Interviewer: A lone phenylalanine stands out in a mostly helical site on our target, a PABC domain-containing protein from Adineta. The binder is a nanobody.

The target sequence: MSSLASELASISSPEQQKEFLGNKLFPLVLERVKHPDITSKVTGELLELDNDELCRLIDSQDALSAKIDEVKAEIEACEPLSFPK

The starting nanobody: QVQLQESGGGLVQAGGSLRLSCAASGQTSSTEIMGWFRQAPGKEREFVALIELSDGSTYYADSVQGRFTISRDNAETTVYLQMNSLKPEDTAVYYCAAINLVLGRPPPGLLYWGQGTQVTVSS

The two are predicted to dock like this:
């Protein structure tokens, strides 16, 4: 059992759980995406996933990287002028 | 809303050191991540360092790892960037950033930026 899942279980508020996960995700997404505004958008979309899935992604670099690329592509399709060429 | 004020920039010789400061004010209670980005002329703004205010975890760009240290002062919501072994390629405007994850506001995960402070490293 990862320490992330244990720490999350100690948080009773669903909103605070999402904030906790978002704070863990943001630097990991930034490392992949490099652009701070895009990082914020991708992190926000990732937070729509179930908390169990988010814990799995945070614990797996390959799974997280694949999901980041997928979400970034979805945002690009909807907001193409938001991405630098 | 969060306001950020940077200080500590200037001109320094290669191999020298500078310490940047960033004071946050306003609605800082939901700010959990602060850090530094930089922008050299003709380049995109790039990540330098982040710190998670809750547990002190730090993250650095590869280009500054081992030379720069981010730290914090919880009493005043202030972060610092200690820059050692400076190189001419570190020359840039350095921006403080604060990440405010406010759920229920589209889009979540807002970035707030300071005005920037110039760091110039001469060879």
């Amino acid at each position: 059992m990862s320490s992330l899942a244990s720490e999350l279980a100690s948080i009773s508020s669903p909103e605070q759980q999402k904030e906790f996960l978002g704070n863990k995700l943001f630097p990991l997404v930034l490392e992949r995406v490099k652009h701070p505004d895009i990082t914020s958008k991708v992190t926000g979309e990732l937070l729509e996933l179930d908390n169990d899935e988010l814990c799995r992604l945070i614990d797996s670099q390959d799974a997280l990287s694949a999901k980041i690329d997928e979400v970034k592509a979805e945002i690009e399709a909807c907001e193409p002028l938001s991405f630098p060429k | 809303q969060v306001q950020l004020q940077e200080s500590g920039g200037g001109l320094v010789q290669a191999g020298g050191s500078l310490r940047l400061s960033c004071a946050a004010s306003g609605q800082t209670s939901s700010t959990e991540i602060m850090g530094w980005f930089r922008q050299a002329p003709g380049k995109e703004r790039e990540f330098v360092a982040l710190i998670e205010l809750s547990d002190g975890s730090t993250y650095y760009a590869d280009s500054v790892q081992g030379r720069f240290t981010i730290s914090r002062d919880n009493a005043e919501t202030t972060v610092y960037l200690q820059m050692n072994s400076l190189k001419p390629e570190d020359t840039a405007v350095y921006y403080c950033a604060a990440i405010n994850l406010v759920l229920g506001r589209p889009p979540p995960g807002l970035l707030y930026w300071g005005q920037g402070t110039q760091v110039t490293v001469s060879s």

How should I read what follows?

Designer: The complexes are modeled, and every binding outcome is a prediction drawn from them, with nothing measured. That phenylalanine is the target's Phe26. Mutations always refer to the nanobody, numbered sequentially rather than by an antibody scheme.

Interviewer: Is predicted binding better after I99T, in CDR3, or not?

Designer: Not. It's worse. Neither this design nor the start settles into a reliable pose, so contacts can't explain the difference. The start remains the current lead.

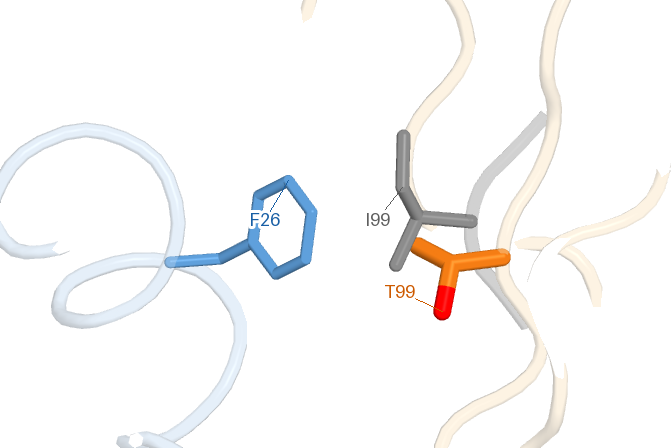
I99T near the target's Phe26, with the old side chain gray, the new one orange and target residues blue. Each close-up shows one of several predicted models, with close polar atoms joined by dashes; some don't hold up in repeat predictions, and the text doesn't count them.

Interviewer: Should I prioritize T31L/P106N/G109Y when choosing which binders to make?

Designer: Yes, predicted binding rises sharply, and this becomes the current lead. A defined pose appears. Tyr109 in CDR3 lies against the target's Gly22, Phe26, Ser40 and Thr43, with hydrogen bonds to Gly22, Asn23 and Ser40. Leu31 in CDR1 and Asn106 in CDR3 make no lasting contact. The ring plausibly supplies an anchor that glycine couldn't, though the mutations arrive together.

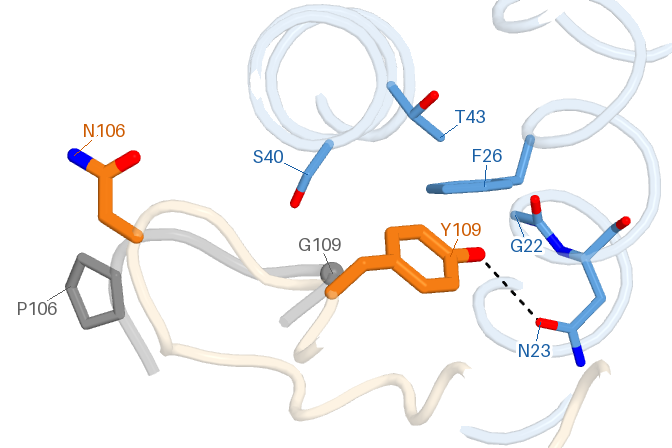
G109Y and P106N, with the target's Gly22, Asn23, Phe26, Ser40 and Thr43.

Interviewer: Is E32D/I33L, in CDR1, a stronger or weaker binder than the current lead?

Designer: Stronger, by prediction, so it takes over. Asp32 keeps glutamate's hydrogen bond to the target's Asn23 but no longer crowds the negative Glu19. Leu33 touches only the target's Phe26, where isoleucine also reached Asn23 and Pro27. Eased repulsion may outweigh the lost contacts, but I can't separate the mutations.

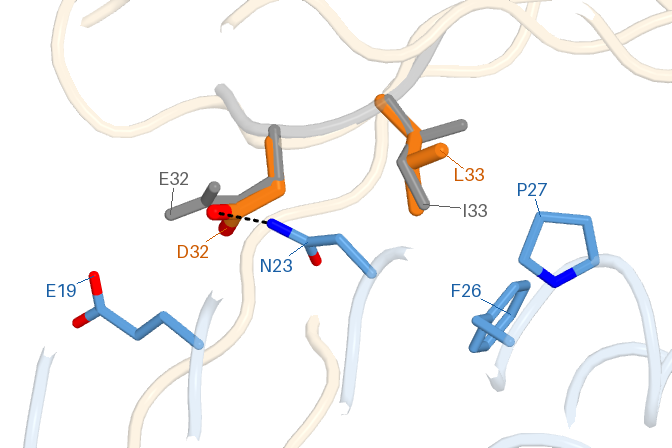
I33L and E32D, with the target's Glu19, Asn23, Phe26 and Pro27.

Interviewer: Does P107N/Y109I, in CDR3, improve binding or not?

Designer: It doesn't. The prediction is worse. Pro107 rests on the target's Ser40 and Lys41, while asparagine finds no steady partner. Ile109 keeps much of tyrosine's packing but lacks its hydrogen bond to the target's Gly22, and the binder's Asp32 loses its bond to Asn23. Either mutation could be responsible.

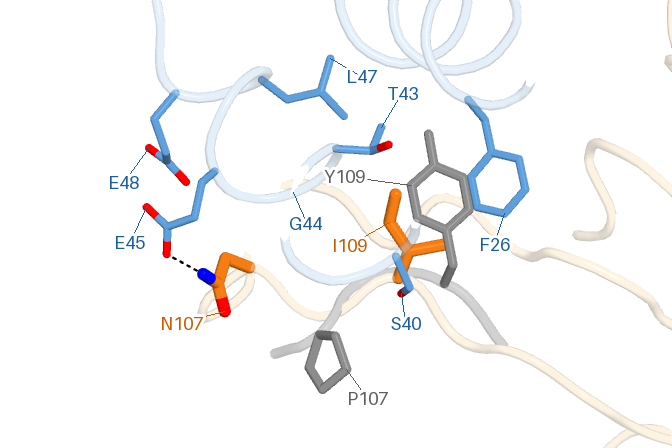
Y109I and P107N, with target residues including Phe26, Ser40, Thr43 and Gly44.

Interviewer: Would you prioritize E52L, in CDR2?

Designer: No particular reason to. Predicted binding is about unchanged, and the current lead stays. Leucine still touches the target's Asn23 but gives up glutamate's salt bridge with Lys24. Meanwhile the binder's Tyr109 regains hydrogen bonds to Asn23. Those may compensate, or the salt bridge may be worth little, as exposed ones often are.

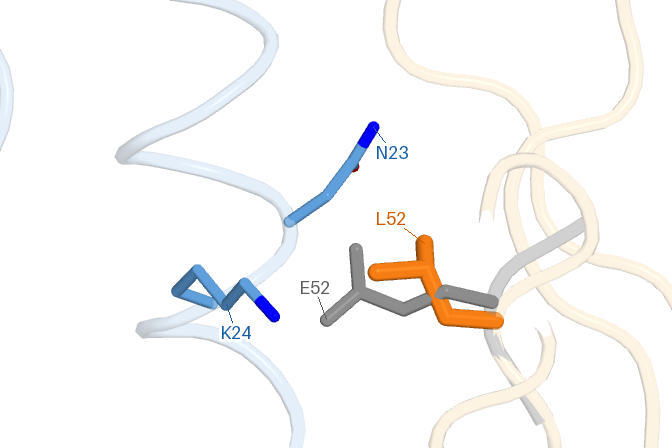
E52L, with the target's Asn23 and Lys24.

Interviewer: Is L33G/S57P/L101N, spanning all three CDRs, stronger or weaker?

Designer: Much weaker in the model. Gly33 has no side chain to lay against the target's Phe26, and Pro57 lacks serine's hydrogen bond to Lys24. Asn101 trades leucine's packing on the target's Glu19 for hydrogen bonds to that residue's backbone and to Asn23. Those new bonds apparently don't cover the combined losses.

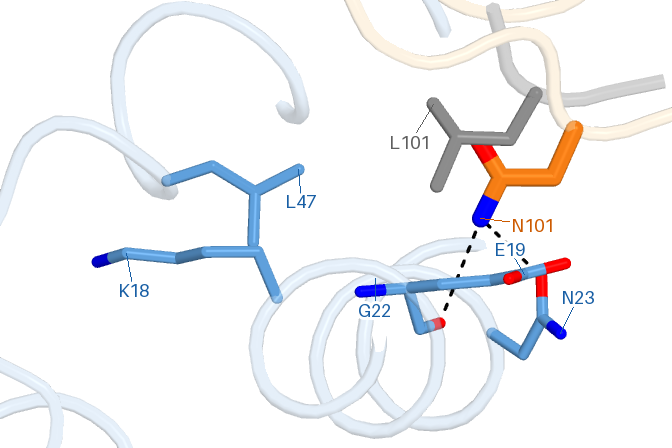
L101N, with target residues including Glu19, Gly22 and Asn23.

Interviewer: Is binding better after L33Q/L50P/L101R, or not?

Designer: Not. It's predicted to be far worse, with no dependable pose left. The binder's leucines had covered the target's Phe26, Pro27 and Glu19. Polar replacements probably suit that packing poorly, and proline at 50 could distort the strand entering CDR2, but the blame can't be divided.

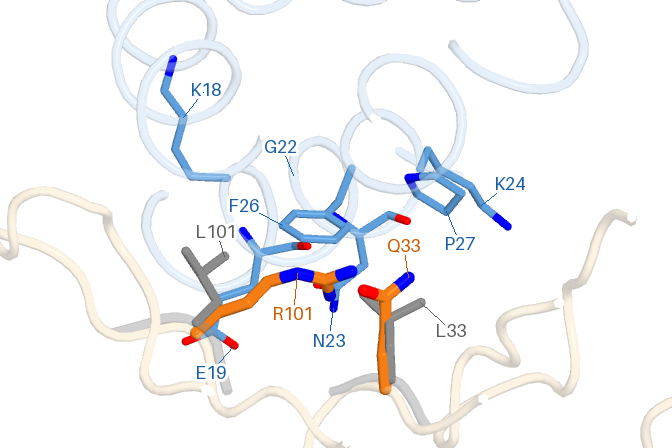
L101R and L33Q laid onto the earlier design's pose, with target residues including Glu19, Asn23, Phe26 and Pro27.

Interviewer: Should Y109L alone be a priority?

Designer: No, predicted binding falls. Leucine retains contact with the target's Phe26, Ser40 and Thr43, and the backbone hydrogen bond to Ser40. The bond to Gly22 goes, and the binder's Pro107 slips off Ser40. I infer that a branched side chain fills this spot less well than a flat ring.

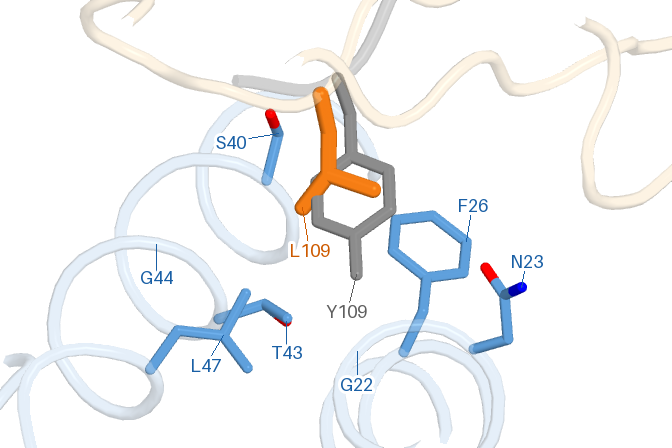
Y109L, with target residues including Gly22, Phe26, Ser40 and Thr43.

Interviewer: And is Y109F stronger or weaker than the current lead?

Designer: Stronger, as modeled, and we carry it forward. Phenylalanine also forgoes the hydrogen bond to the target's Gly22, but packs against that residue while keeping the Phe26, Ser40 and Thr43 contacts. The binder's Leu101 now reaches Gly22 too. So the ring seems to matter more than the hydroxyl, whose removal may let it sit closer to the helix.

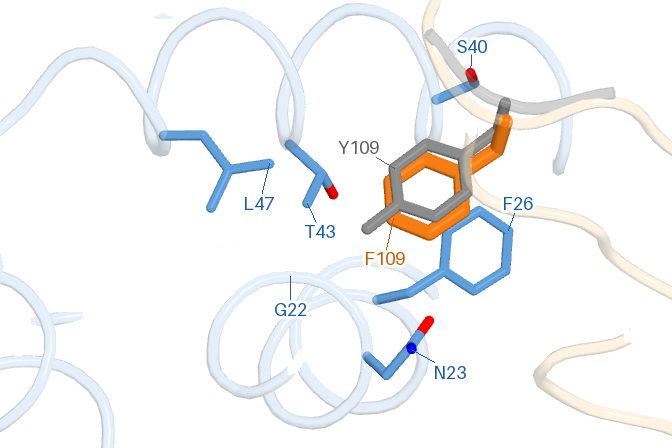
Y109F, with target residues including Gly22, Phe26, Ser40 and Thr43.

Interviewer: Is binding any better with L50V/E52L/L101K?

Designer: No, the prediction is far worse. Val50 leaves the target's Phe26 and Pro27 for Leu30. Leu52 drops the salt bridge to the target's Lys24, and the binder's Ser57 loses its bond there too. Lys101 keeps leucine's contacts and bonds to the target's Glu19 backbone, without forming a salt bridge. E52L alone was neutral earlier, so I suspect the other mutations or the combination.

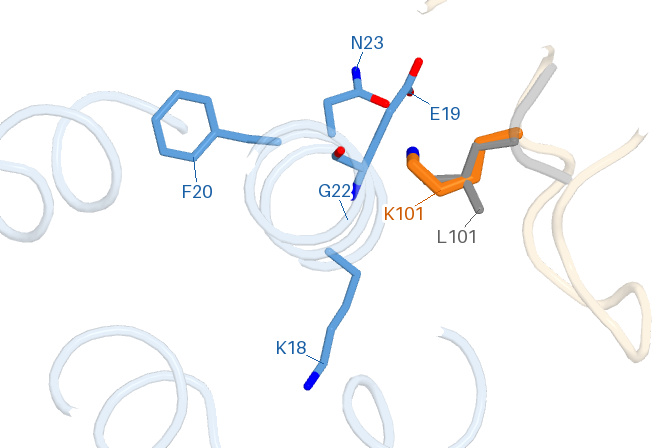
L101K, with target residues including Lys18, Glu19 and Gly22.

Interviewer: Should I put L33Y high on my list?

Designer: No, deprioritize it, as predicted binding drops steeply. Tyrosine actually touches more of the target, adding Asn23 and Pro27 to Phe26 and bonding to the Asn23 backbone. But the binder's Glu52 loses its hold on Lys24. Losing that salt bridge was tolerable before, so the ring's bulk may be disturbing the wider fit.

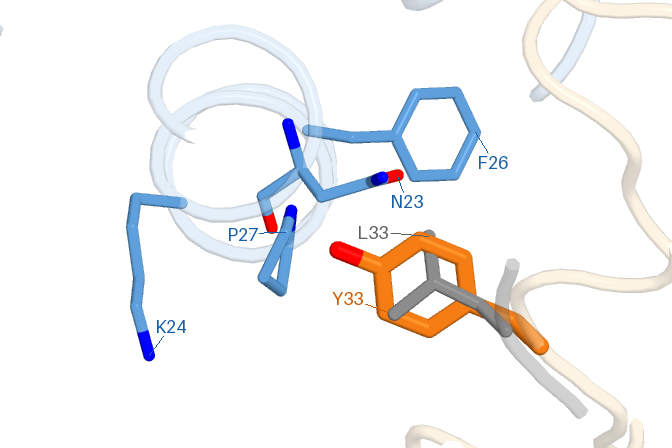
L33Y, with the target's Asn23, Lys24, Phe26 and Pro27.

Interviewer: Does L103D/P107E/P108F, all in CDR3, bind more strongly or more weakly?

Designer: Far more weakly, the model suggests. Asp103 abandons leucine's contacts with the target's Glu15, Lys18 and Glu19. Glu107 moves off Ser40 and Lys41 to sit near the target's Glu45 and Glu48. Phe108 only grazes the target's Ser40, whereas proline rested on Gly44. Adding acids beside acids while removing loop-stiffening prolines probably hurts on both counts.

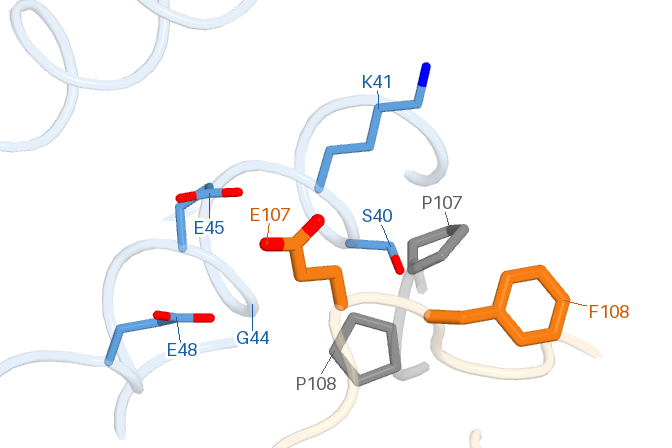
P107E and P108F, with the target's Ser40, Lys41, Gly44, Glu45 and Glu48.

Interviewer: Is binding better after L103R, or not?

Designer: Not. It comes out worse in the prediction. A positive charge might seem suited to the target's Glu15 and Glu19, yet arginine touches only Lys18 and forms no salt bridge. Leucine lies across all of them, probably using the hydrocarbon stems of their side chains. A charged patch can still favor a nonpolar partner.

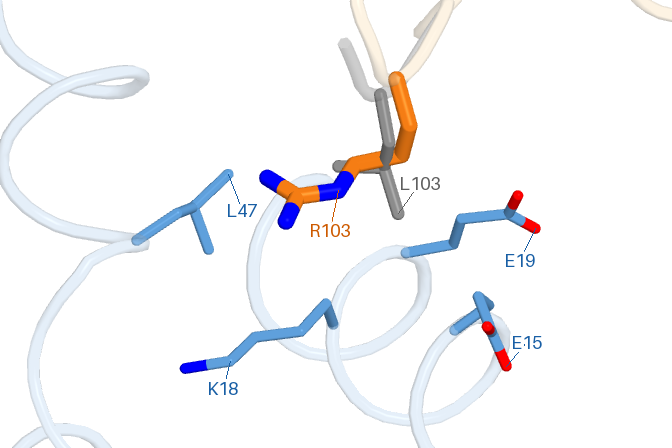
L103R, with the target's Glu15, Lys18, Glu19 and Leu47.

Interviewer: Is L50M/P108G/L111I worth prioritizing?

Designer: No, expected binding falls. Met50 keeps the target's Phe26 but loses Pro27, while Ile111 in CDR3 meets Pro36 as leucine did. Gly108 only brushes the target, and the binder's Pro107 lifts off Ser40 and Lys41. A floppier loop could explain that, though glycine isn't tested alone.

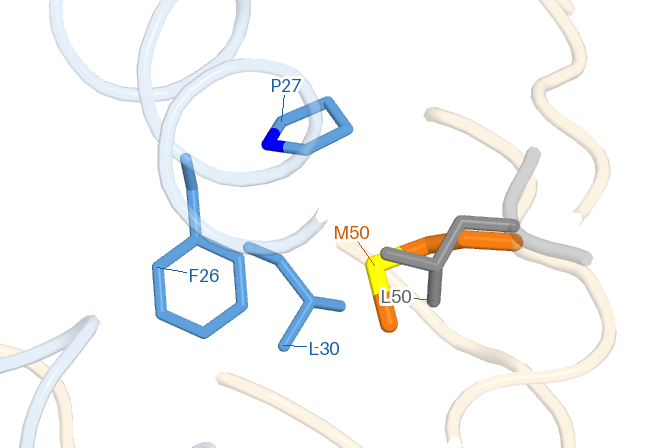
L50M, with the target's Phe26, Pro27 and Leu30.

Interviewer: Stronger or weaker with L33I/Y59K/F109V?

Designer: Much weaker by prediction, and the pose shifts. Ile33 still meets the target's Phe26, but Lys59 in CDR2 hardly reaches Pro27, where tyrosine had rested. Val109 loses the target's Gly22 and Phe26 and the backbone bond to Ser40, and the binder's Asp32 comes off Asn23. Removing both rings likely unseats the nanobody.

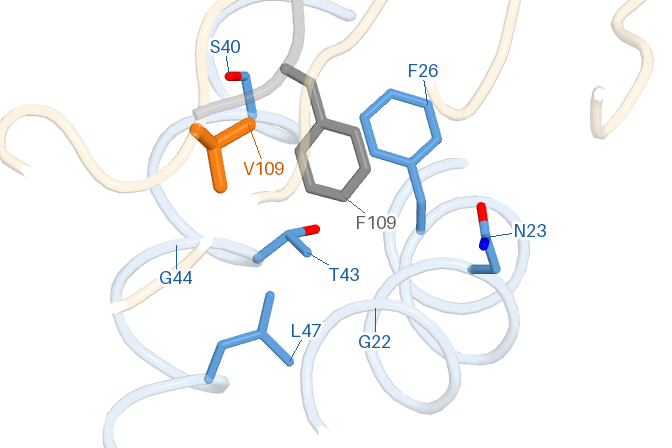
F109V, with target residues including Gly22, Phe26, Ser40, Thr43 and Gly44.

Interviewer: Does L103N/L111Y make binding better or not?

Designer: Not. Modeled binding is far worse. Asn103 forms hydrogen bonds with the target's Glu15 and Glu19 but gives up packing on Lys18 and Glu19. Tyr111 keeps the target's Pro36, bonds to its backbone and reaches Phe26. The contacts don't readily explain so large a drop, though exposed hydrogen bonds must compete with water and may repay little.

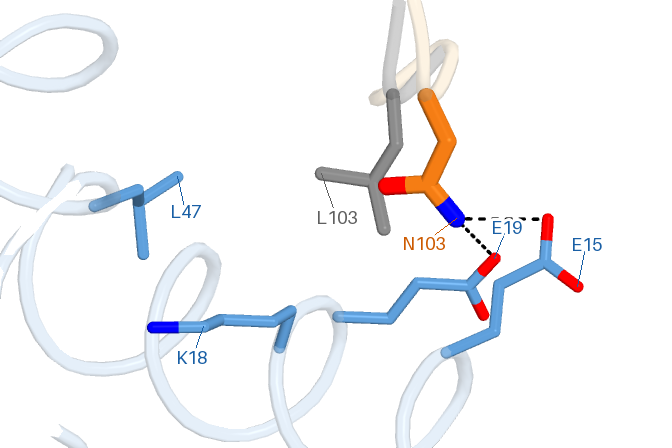
L103N, with the target's Glu15, Lys18, Glu19 and Leu47.

Interviewer: Should I prioritize L33W/F109S?

Designer: No, predicted binding falls a long way, and the nanobody changes position. Trp33 spreads over the target's Asn23, Phe26 and Pro27, while Ser109 holds only Ser40. The binder's Asp32 loses Asn23, and its Leu50 loses Pro27. Bulk at 33 and a missing ring at 109 both echo earlier setbacks, so each may contribute.

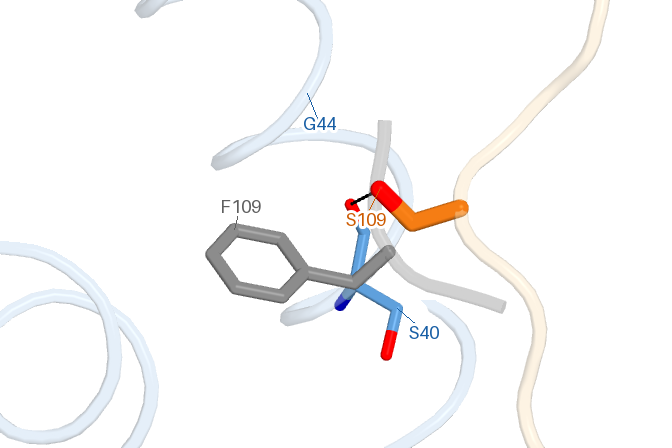
F109S, with the old binder laid onto the new pose and the target's Ser40 and Gly44 shown.

Interviewer: Is D32H a stronger or weaker binder than the current lead?

Designer: Weaker, in the prediction. Histidine still touches the target's Asn23 but lacks the hydrogen bond that both aspartate and glutamate make. That bond probably helps position CDR1.

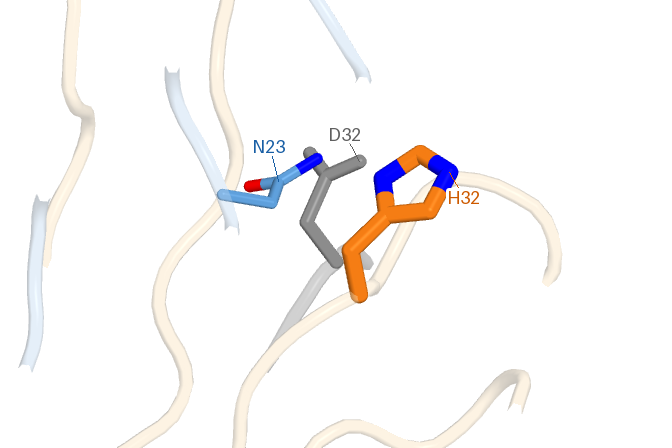
D32H, with the target's Asn23.

Interviewer: Which design comes out best overall?

Designer: The one that emerged from Y109F, carrying T31L/E32D/I33L/P106N/G109F relative to the start. It has a confidently modeled interface and is predicted to bind far better.

Its sequence: QVQLQESGGGLVQAGGSLRLSCAASGQTSSLDLMGWFRQAPGKEREFVALIELSDGSTYYADSVQGRFTISRDNAETTVYLQMNSLKPEDTAVYYCAAINLVLGRNPPFLLYWGQGTQVTVSS

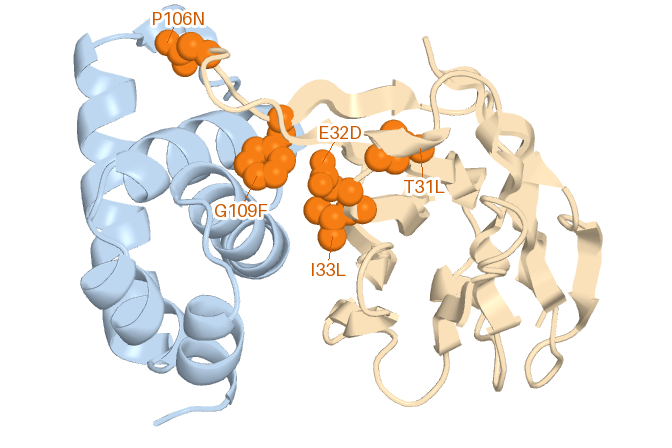
The final complex, with the target pale blue, the binder pale orange and side chains that differ from the start as orange spheres.

Interviewer: So what does this target want from a binder?

Designer: The predictions favor close nonpolar packing around the target's Phe26, supplied by the binder's Leu33, Leu50, Ile99 and Phe109. Position 109 prefers an aromatic ring, phenylalanine over tyrosine, while 33 suits a medium aliphatic side chain. Leucines at 101 and 103 cover the target's helix from Glu15 to Gly22, and prolines at 107 and 108 meet the stretch from Ser40 to Gly44. The binder's Tyr59 covers Pro27, and its Leu111 meets Pro36, although several of these positions were only changed alongside others.

Among polar contacts, the models favor a short acid at 32 bonding to the target's Asn23, while the binder's Glu52 salt bridge looks dispensable. They argue against large rings at 33, small or aliphatic residues at 109, acids near the target's glutamates, and trading the leucines at 101 and 103 for polar or charged residues, even when new hydrogen bonds appear.